# Recognizing a helical face of Bacillota ferritin

A surface that mixes hydrocarbon with charge poses a double problem. A partner must shield the nonpolar side chains from water while accommodating nearby ionized groups, which are costly to dehydrate. The site examined here, on a ferritin from Bacillota, was such a surface: leucine, phenylalanine, valine and alanine lay among aspartates and lysines on two helical segments and their connecting loop.

Target sequence: MKLSKKLEKALNDQIRKEYEAAYVYNGMRIYLDDAGLRGASSWMTKQTQEELEHAEAFIQHVKSMDGKVILEKVEGQKTDYKDLLEVLEAAYKHEQMITKSISEILDLAMAEKQYATENFLRKFVDEQVEEEESFRDLIDLVKFVGNDKAALLKVDSGLGKR

Starting minibinder, 85 residues: SEDERLERKLRAPVRKIAAVIDPNDKDQRDAYSIAESVVDKLAANPVAKNRRSARMMIQIKYDEFKDDPNAALLASYLKEMVDLL

Here is the predicted structure of the unmutated complex.
């Protein structure tokens, strides 16, 4: 079972995007640690690790389909943000871009009737539902607590227990 | 209304929290202040996302105290709030 050149290129671009997501979240983690939000920083460390696992999963799929893995350039990422809400909103937007990217590759796999890649990608569609929901819930919670600094520190403490 | 009934039901465990916290324990005073604030905010705008956020916030406070033998009553009243939300 073999990948088309078009699908192979799309999956390799997705590997780059998964590494980029890990790097984005690691930049957010550095900001959160510097801001004294250690719970949120720890939570984002785990998010970084999950994106590295996603990159590895795409690598293994390309290899299992007798494709060639290509590691493309990942740009530097910022380590400064205004506050926790800006971090979460940026992370949510990034997850939405990943969802769109996965959906586009899934469309390509379906059009080619590449069922092995289709089945693989559907697992990531399920993951993206959970990722987007998690960020939405956290954004809603931070907005709910508002300017209450004591409550925000408790939200941070709760995030540290992931 | 159903929202007014929920607020009324939530105020009972909030009052019980106030009665049992150690006034010399900042974390327990914060638990009461947060429980009261959560109910106030939810009552002011009782949409589904705010109820979910209220539940999440009280769950965080419950988890903080659930294994503390010196805060067993406090934890039980926080759990009562989680179960109502």
């Amino acid at each position: 079972m073999k990948l088309s050149k078009k699908l192979e290129k799309a999956l390799n671009d997705q590997i780059r995007k998964e590494y980029e997501a890990a790097y984005v979240y690691n930049g957010m983690r550095i900001y959160l640690d510097d801001a004294g939000l250690r719970g949120a920083s720890s939570w984002m460390t785990k998010q970084t690790q999950e994106e590295l696992e996603h990159a590895e999963a795409f690598i293994q799929h390309v290899k299992s389909m007798d494709g060639k893995v290509i590691l493309e350039k990942v740009e530097g990422q910022k380590t400064d943000y205004k506050d926790l809400l800006e971090v979460l909103e940026a992370a949510y937007k990034h997850e939405q871009m990943i969802t769109k990217s996965i959906s586009e590759i899934l469309d390509l796999a379906m059009a080619e009737k590449q069922y092995a890649t289709e089945n693989f990608l559907r697992k990531f569609v399920d993951e993206q539902v959970e990722e987007e929901e998690s960020f939405r819930d956290l954004i809603d919670l931070v907005k709910f607590v508002g300017n209450d600094k004591a409550a925000l520190l408790k939200v941070d403490s709760g995030l540290g227990k992931r | 209304s159903e929202d007014e009934r929920l607020e009324r039901k939530l105020r009972a465990p909030v009052r019980k929290i106030a009665a049992v916290i150690d006034p010399n324990d900042k974390d327990q005073r914060d638990a009461y202040s947060i429980a009261e604030s959560v109910v106030d905010k939810l009552a002011a705008n009782p949409v589904a996302k705010n109820r979910r956020s209220a539940r999440m916030m009280i769950q965080i406070k419950y988890d903080e105290f659930k294994d503390d033998p010196n805060a067993a009553l406090l934890a039980s009243y926080l759990k009562e709030m989680v179960d109502l939300l």

All structures and binding changes described here were computational predictions, not experimental observations.

The starting binder met the target with helices 2 and 3. Its Val38, Lys41, Asn50, Ser53 and Ala54 surrounded target Phe144, while its Met56, Met57 and Ile60 covered the adjoining surface. Binder Asp27, Ile34, Lys61 and Glu64 gathered around target Lys154. A script chose the swaps, applying each set to the best design so far, called the working design.

## 1. Ser37Asp

Ser37Asp, in binder helix 2, was predicted to weaken binding. The serine had only grazed target Asp148, and its replacement put a second carboxylate close to that acidic loop residue. Repulsion between the like charges was the probable cause, and the starting sequence remained the working design.

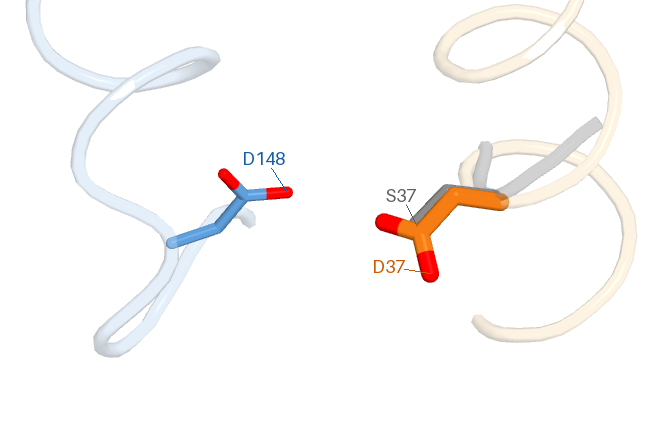
Ser37Asp beside target Asp148, with the old side chain in gray, the new one in orange and the target in blue. Each close-up shows one of several predicted models, with close polar atoms joined by dashes; the text follows the consensus of the predictions, so the two can differ.

## 2. Ala19Lys

Predicted binding was essentially unchanged by Ala19Lys. Neither the methyl group nor the long, positively charged side chain made lasting contact with the target from this position in helix 1. The swap was not kept.

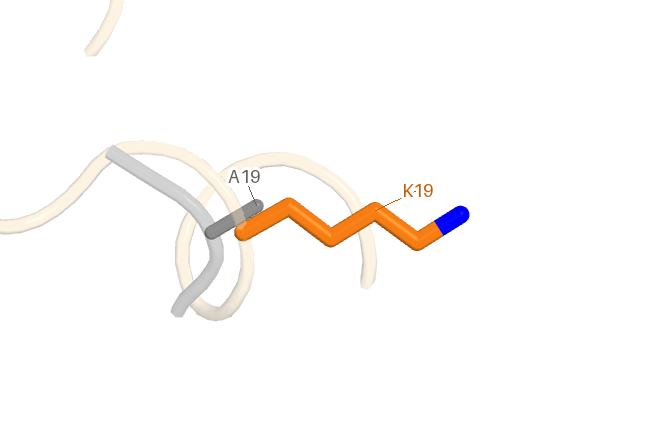
Ala19Lys, with no target residue near enough to be drawn.

## 3. Ser53Trp + Met57Asp + Glu64Asp

Ser53Trp + Met57Asp + Glu64Asp gave a far poorer predicted binder and was discarded. All three positions lay in helix 3. Ser53 had rested against target Leu141 and Phe144, Met57 had spanned target Leu141, Ala151, Lys154 and Val155, and Glu64 had formed a salt bridge with that same lysine.

The variant could not be placed reliably on the target, so its contacts were unknown. Tryptophan may have crowded a tight space, Asp57 may have brought charge onto a nonpolar patch, and Asp64 may have been too short to reach its partner. These effects could not be separated.

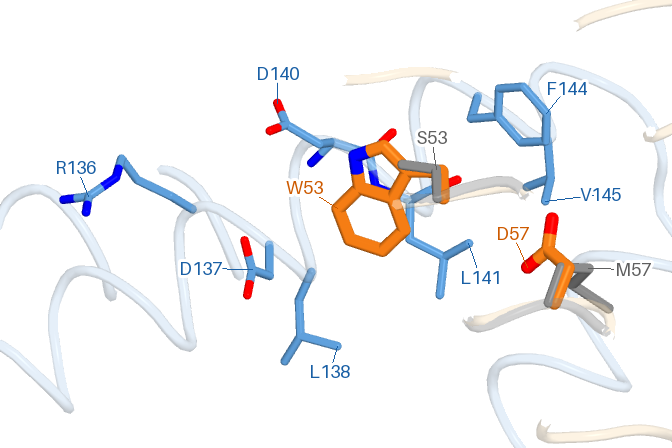
Ser53Trp and Met57Asp, laid onto the earlier pose, with target residues including Leu141, Phe144 and Val145.

## 4. Ile34Val + Ala54Phe + Ile60His

The combination Ile34Val + Ala54Phe + Ile60His was expected to hurt greatly. In the working design, Ile34 of helix 2 lay against target Lys154, while Ala54 and Ile60 of helix 3 met target Phe144 and Gly158, respectively. No dependable arrangement emerged after the swaps. A ring in place of alanine's methyl group could have collided with Phe144, although the shorter valine or the more polar histidine might equally have loosened the fit. None was retained.

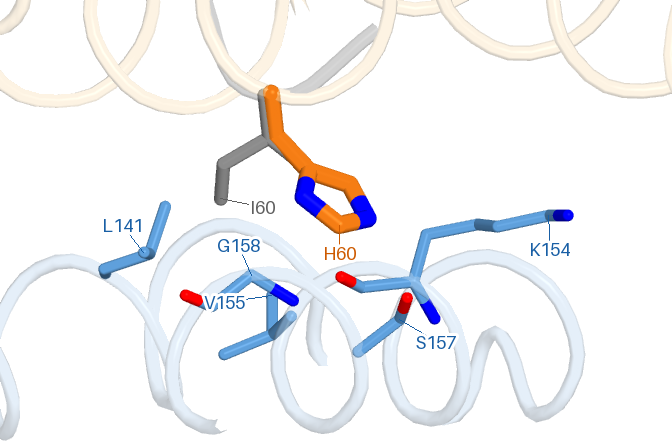
Ile60His, laid onto the earlier pose, with target residues including Lys154, Val155 and Gly158.

## 5. Ile58Phe

Ile58Phe, in helix 3, was predicted to strengthen binding and entered the working design. Neither side chain held steadily to the target, and the neighboring binder Met57 lost its contact with target Lys154. The contacts therefore did not explain the gain. An adjustment of the binder's internal packing by the larger ring was one possibility.

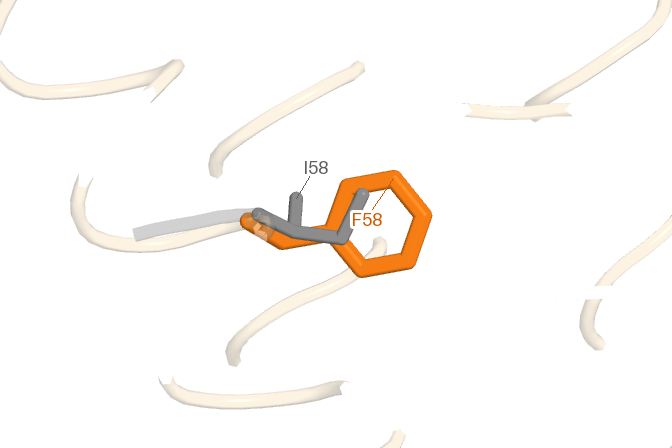
Ile58Phe, with no target residue within drawing range.

## 6. Asp27Gln + Met56His + Ile60Gln

With Asp27Gln + Met56His + Ile60Gln, predicted binding weakened sharply, and the working design stood. Binder Asp27 had by this stage been only in marginal contact with target Lys154. Met56 had covered target Asp137 and Leu141, and Ile60 had lain over target Gly158.

The new complex was too uncertain to interpret. Exchanging two hydrophobic side chains of helix 3 for polar ones plausibly reduced the benefit of excluding water, but no single swap could be blamed.

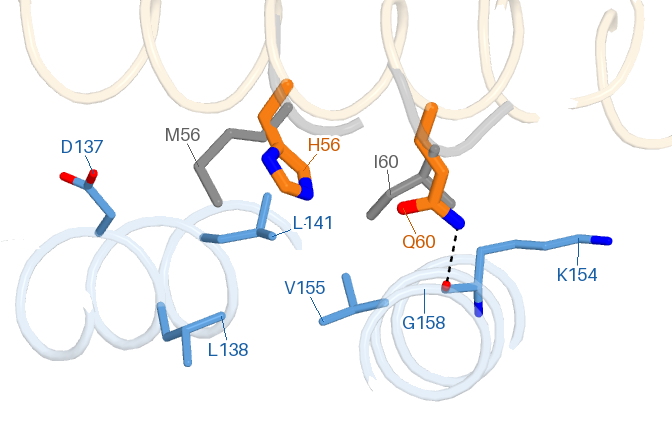
Ile60Gln and Met56His, with target residues including Asp137, Leu141, Val155 and Gly158.

## 7. Val38Trp + Met57Leu + Ile60Asn

A much poorer predicted binder resulted from Val38Trp + Met57Leu + Ile60Asn, and the set was dropped. Binder Val38 had touched target Phe144, Met57 had nestled among target Leu141, Val145, Ala151 and Val155, and Ile60 had met target Gly158.

The variant had no well-defined position on the target. Tryptophan's bulk and asparagine's polarity were both possible causes. So was leucine, which is hydrophobic like methionine but branched and less able to conform to an uneven surface.

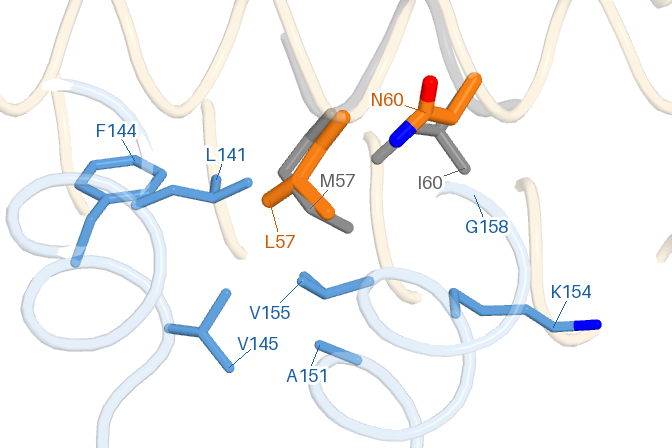
Met57Leu and Ile60Asn, laid onto the earlier pose, with target residues including Leu141, Ala151, Val155 and Gly158.

## 8. Ser33Arg

Ser33Arg was expected to help, and it was carried forward alongside Phe58. The short serine in helix 2 had no regular partner on the target, whereas arginine reached target Asp148 and formed a salt bridge. Elsewhere, binder Ile60 gained packing against target Val155, as did binder Glu64 against target Lys154. Together with the first design, this suggested that the acidic loop favored an opposing positive charge.

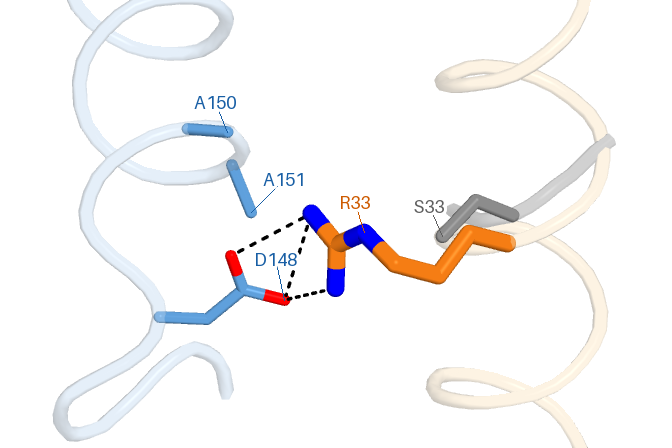
Ser33Arg with target Asp148, Ala150 and Ala151.

## 9. Ser76Ala

Ser76Ala left predicted binding about where it was. This position in helix 4 made no persistent target contact with or without its hydroxyl group, and the working design kept its serine.

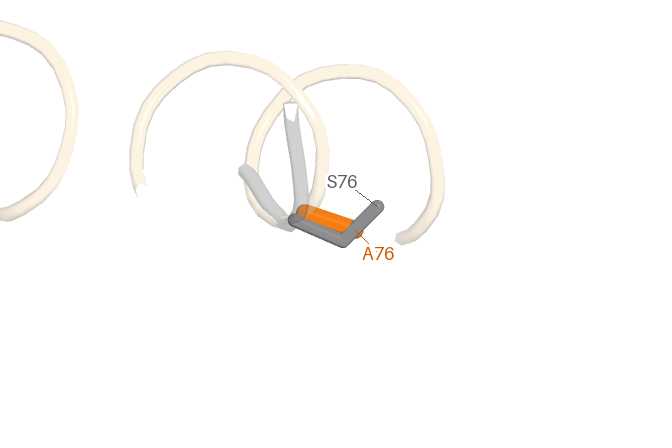
Ser76Ala, with no target residue close enough to appear.

## 10. Asp27Gly + Val38Leu + Ile60Glu

Asp27Gly + Val38Leu + Ile60Glu was predicted to weaken binding severely and was rejected. Binder Asp27 had brushed target Lys154, Val38 had adjoined target Phe144, and Ile60 had covered target Lys154, Val155 and Gly158.

No trustworthy pose was obtained. Glycine could have destabilized helix 2, leucine could have crowded Phe144, and glutamate would have been costly to bury. Every design with a polar replacement for Ile60 had fared badly, though always in the company of other swaps.

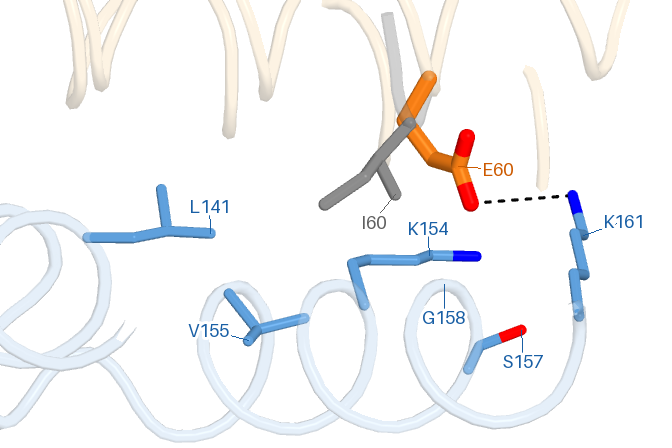
Ile60Glu with target residues including Lys154, Val155, Gly158 and Lys161.

## 11. Glu64Phe

The single swap Glu64Phe produced a far poorer predicted binder. The glutamate in helix 3 had both lain against target Lys154 and paired with its charge. Phenylalanine found no stable contact, and the binder shifted.

The shift broke the salt bridge from binder Arg33 to target Asp148, the packing of binder Ile34 on target Ala151, and the hydrogen bond from binder Lys41 to the backbone of target Val145. Binder Lys49 gained salt bridges to target Asp137 and Asp140, and binder Met57 reached target Phe144, but these evidently did not compensate. Glu64, which appeared to hold the interface in register, was retained.

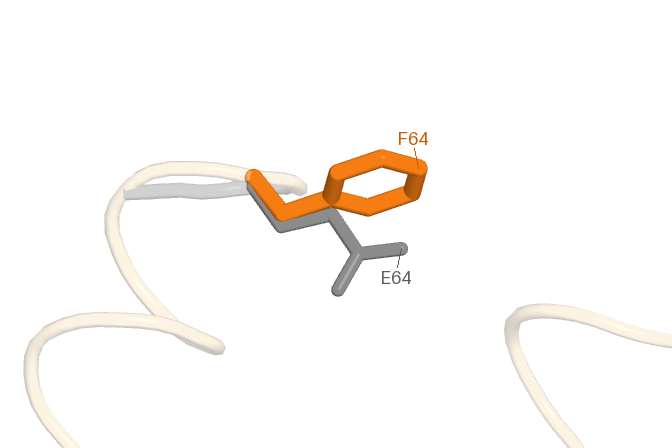
Glu64Phe, with the old binder laid onto the new pose and no target residue near enough to be drawn.

## 12. Asp25Thr

Asp25Thr was expected neither to help nor to hurt. The swap removed a negative charge from a binder loop, where neither residue engaged the target consistently. It was not adopted.

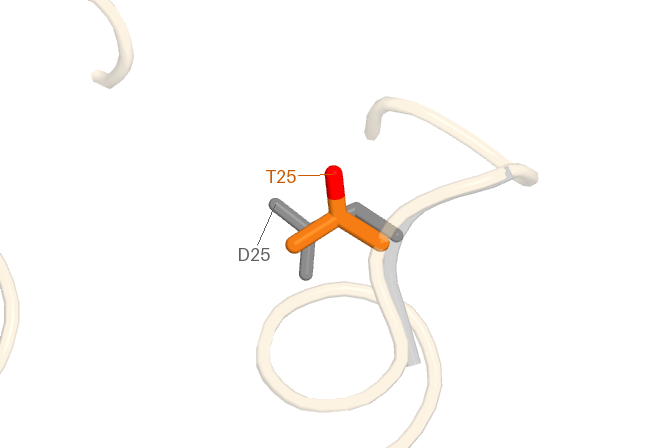
Asp25Thr, with no target residue in drawing range.

## 13. Val47Thr + Lys61Met + Ser76Ala

Val47Thr + Lys61Met + Ser76Ala gave a better predicted binder, and all three swaps joined the working design. Positions 47, in a loop, and 76, in helix 4, had no sustained target contact before or after. In helix 3, Lys61 had held a positive charge near target Lys154, whereas Met61 packed against that residue.

Binder Asp27 also gained a backbone hydrogen bond with target Lys154, and binder Asp30 and Ile34 settled against target Ala150. Packing was lost between binder Ile60 and target Gly158, and between binder Glu64 and target Lys154, although the latter pair kept its salt bridge.

Replacing repulsion with nonpolar contact at position 61 was the most plausible explanation, especially as Ser76Ala alone had been neutral. However, Lys61Met was not tested by itself, so the gain belonged to the set.

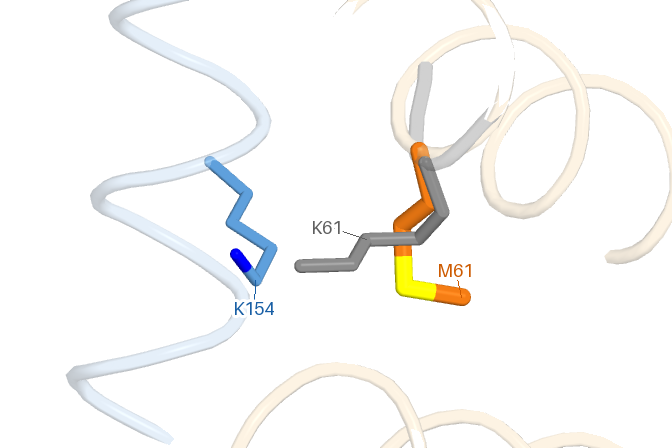
Lys61Met beside target Lys154.

## 14. Ser37Asn

Ser37Asn made no appreciable difference to predicted binding and was not kept. Like serine, asparagine only skimmed target Asp148. Because asparagine resembles aspartate in size but is neutral, the result suggested that charge had caused the earlier penalty at this position, although the working design had changed in between.

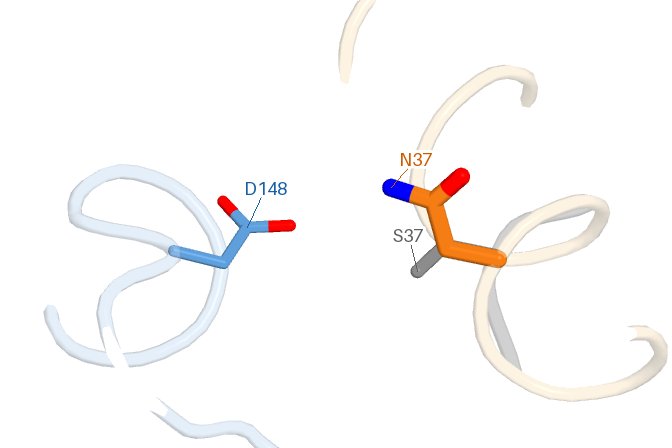
Ser37Asn beside target Asp148.

## 15. Lys49Ile

The design carrying Lys49Ile was a comparable predicted binder, so lysine stayed. Both side chains leaned on target Asp140 from the start of helix 3. The lysine had formed no salt bridge there in the working design, which may explain why its charge was dispensable.

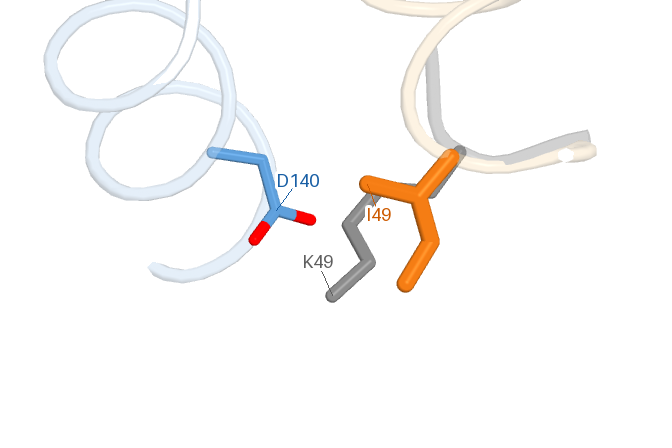
Lys49Ile beside target Asp140.

## 16. Arg52His

Predicted binding held steady with Arg52His. The arginine in helix 3 had formed a salt bridge with target Asp137, and histidine offered a hydrogen bond to the same carboxylate. Either polar interaction apparently served, or else the contact contributed little. Arginine remained in the working design.

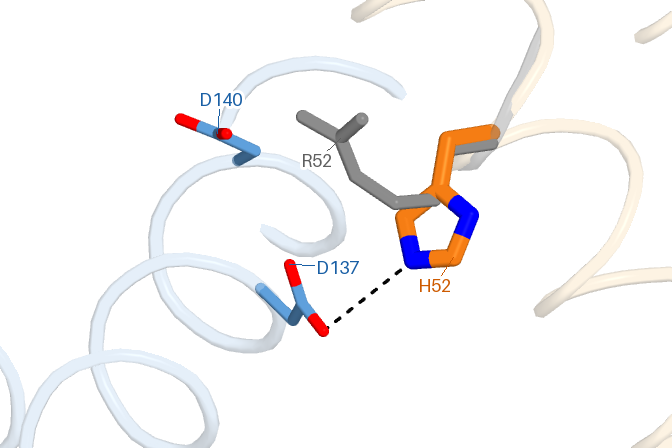
Arg52His with target Asp137 and Asp140.

## 17. Ala18Lys

Ala18Lys was predicted to leave binding much the same and was set aside. As at the adjacent position in helix 1, neither alanine nor lysine maintained contact with the target.

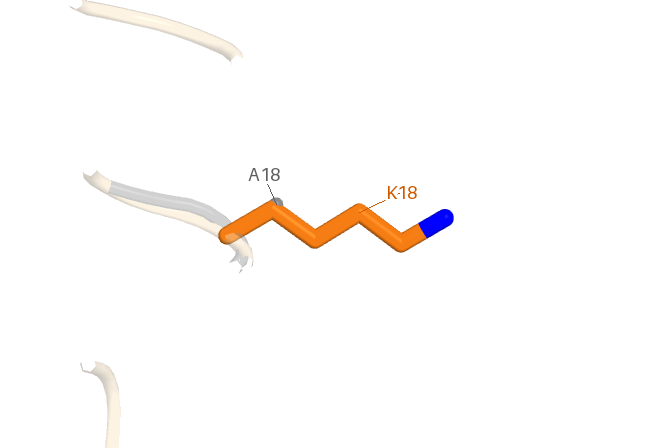
Ala18Lys, with no target residue close enough to be shown.

## 18. Lys49Asn

No real change in binding was expected from Lys49Asn, and it was not taken up. Lysine's packing against target Asp140 dwindled to a glancing touch with the shorter asparagine. Since isoleucine had also been tolerated, this position probably contributed little to recognition.

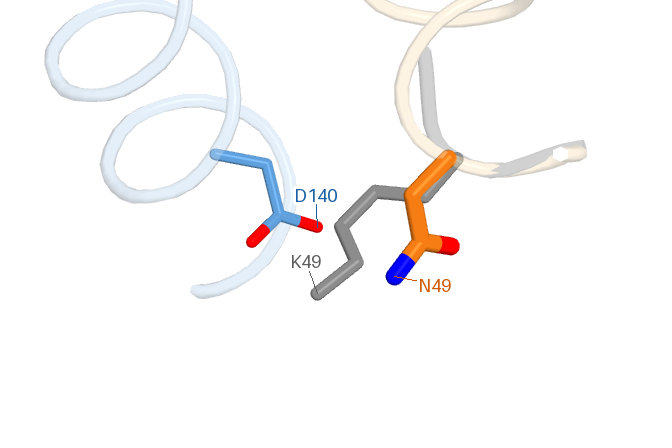
Lys49Asn beside target Asp140.

## The resulting binder

Design 13 was the best overall and a far better predicted binder than the start, with a confidently modelled interface. It carried Ser33Arg + Val47Thr + Ile58Phe + Lys61Met + Ser76Ala.

Final sequence: SEDERLERKLRAPVRKIAAVIDPNDKDQRDAYRIAESVVDKLAANPTAKNRRSARMMFQIMYDEFKDDPNAALLAAYLKEMVDLL

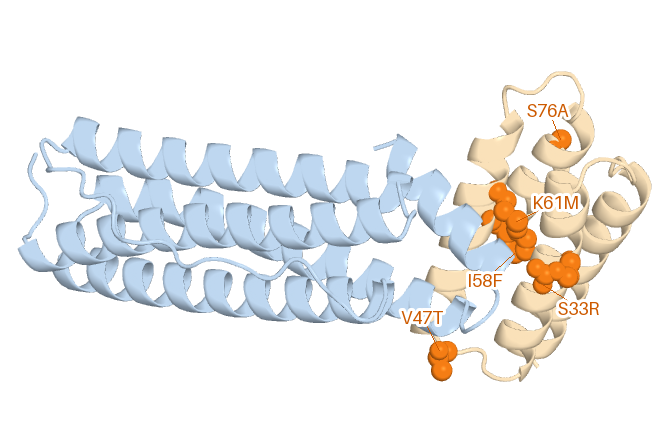
The whole final complex, with the target in pale blue, the binder in pale orange and side chains that differ from the start as orange spheres.

## What this target wants from a binder

The predictions favored a closely fitted, largely nonpolar center on binder helices 2 and 3. Compact Val38, Ser53 and Ala54 accommodated target Phe144, while binder Lys41 hydrogen-bonded to the backbone of target Phe144 and Val145. The binder's hydrophobic Ile34, Met56, Met57 and Ile60 together covered target Leu141, Ala151 and Val155. Sets of swaps that brought bulk or polarity into this center were strongly disfavored, although individual responsibility remained unresolved.

Around the center, the predictions favored complementary charge: arginine at binder position 33 for target Asp148, and glutamate at 64 for target Lys154. Uncharged methionine at 61 also appeared to suit that lysine, on the evidence of a combined change. An acid at 37 and phenylalanine at 64 were choices to avoid. Phenylalanine at 58 was expected to help without steady target contact, while binder positions 18, 19, 25, 49, 52 and 76 tolerated the alternatives tried.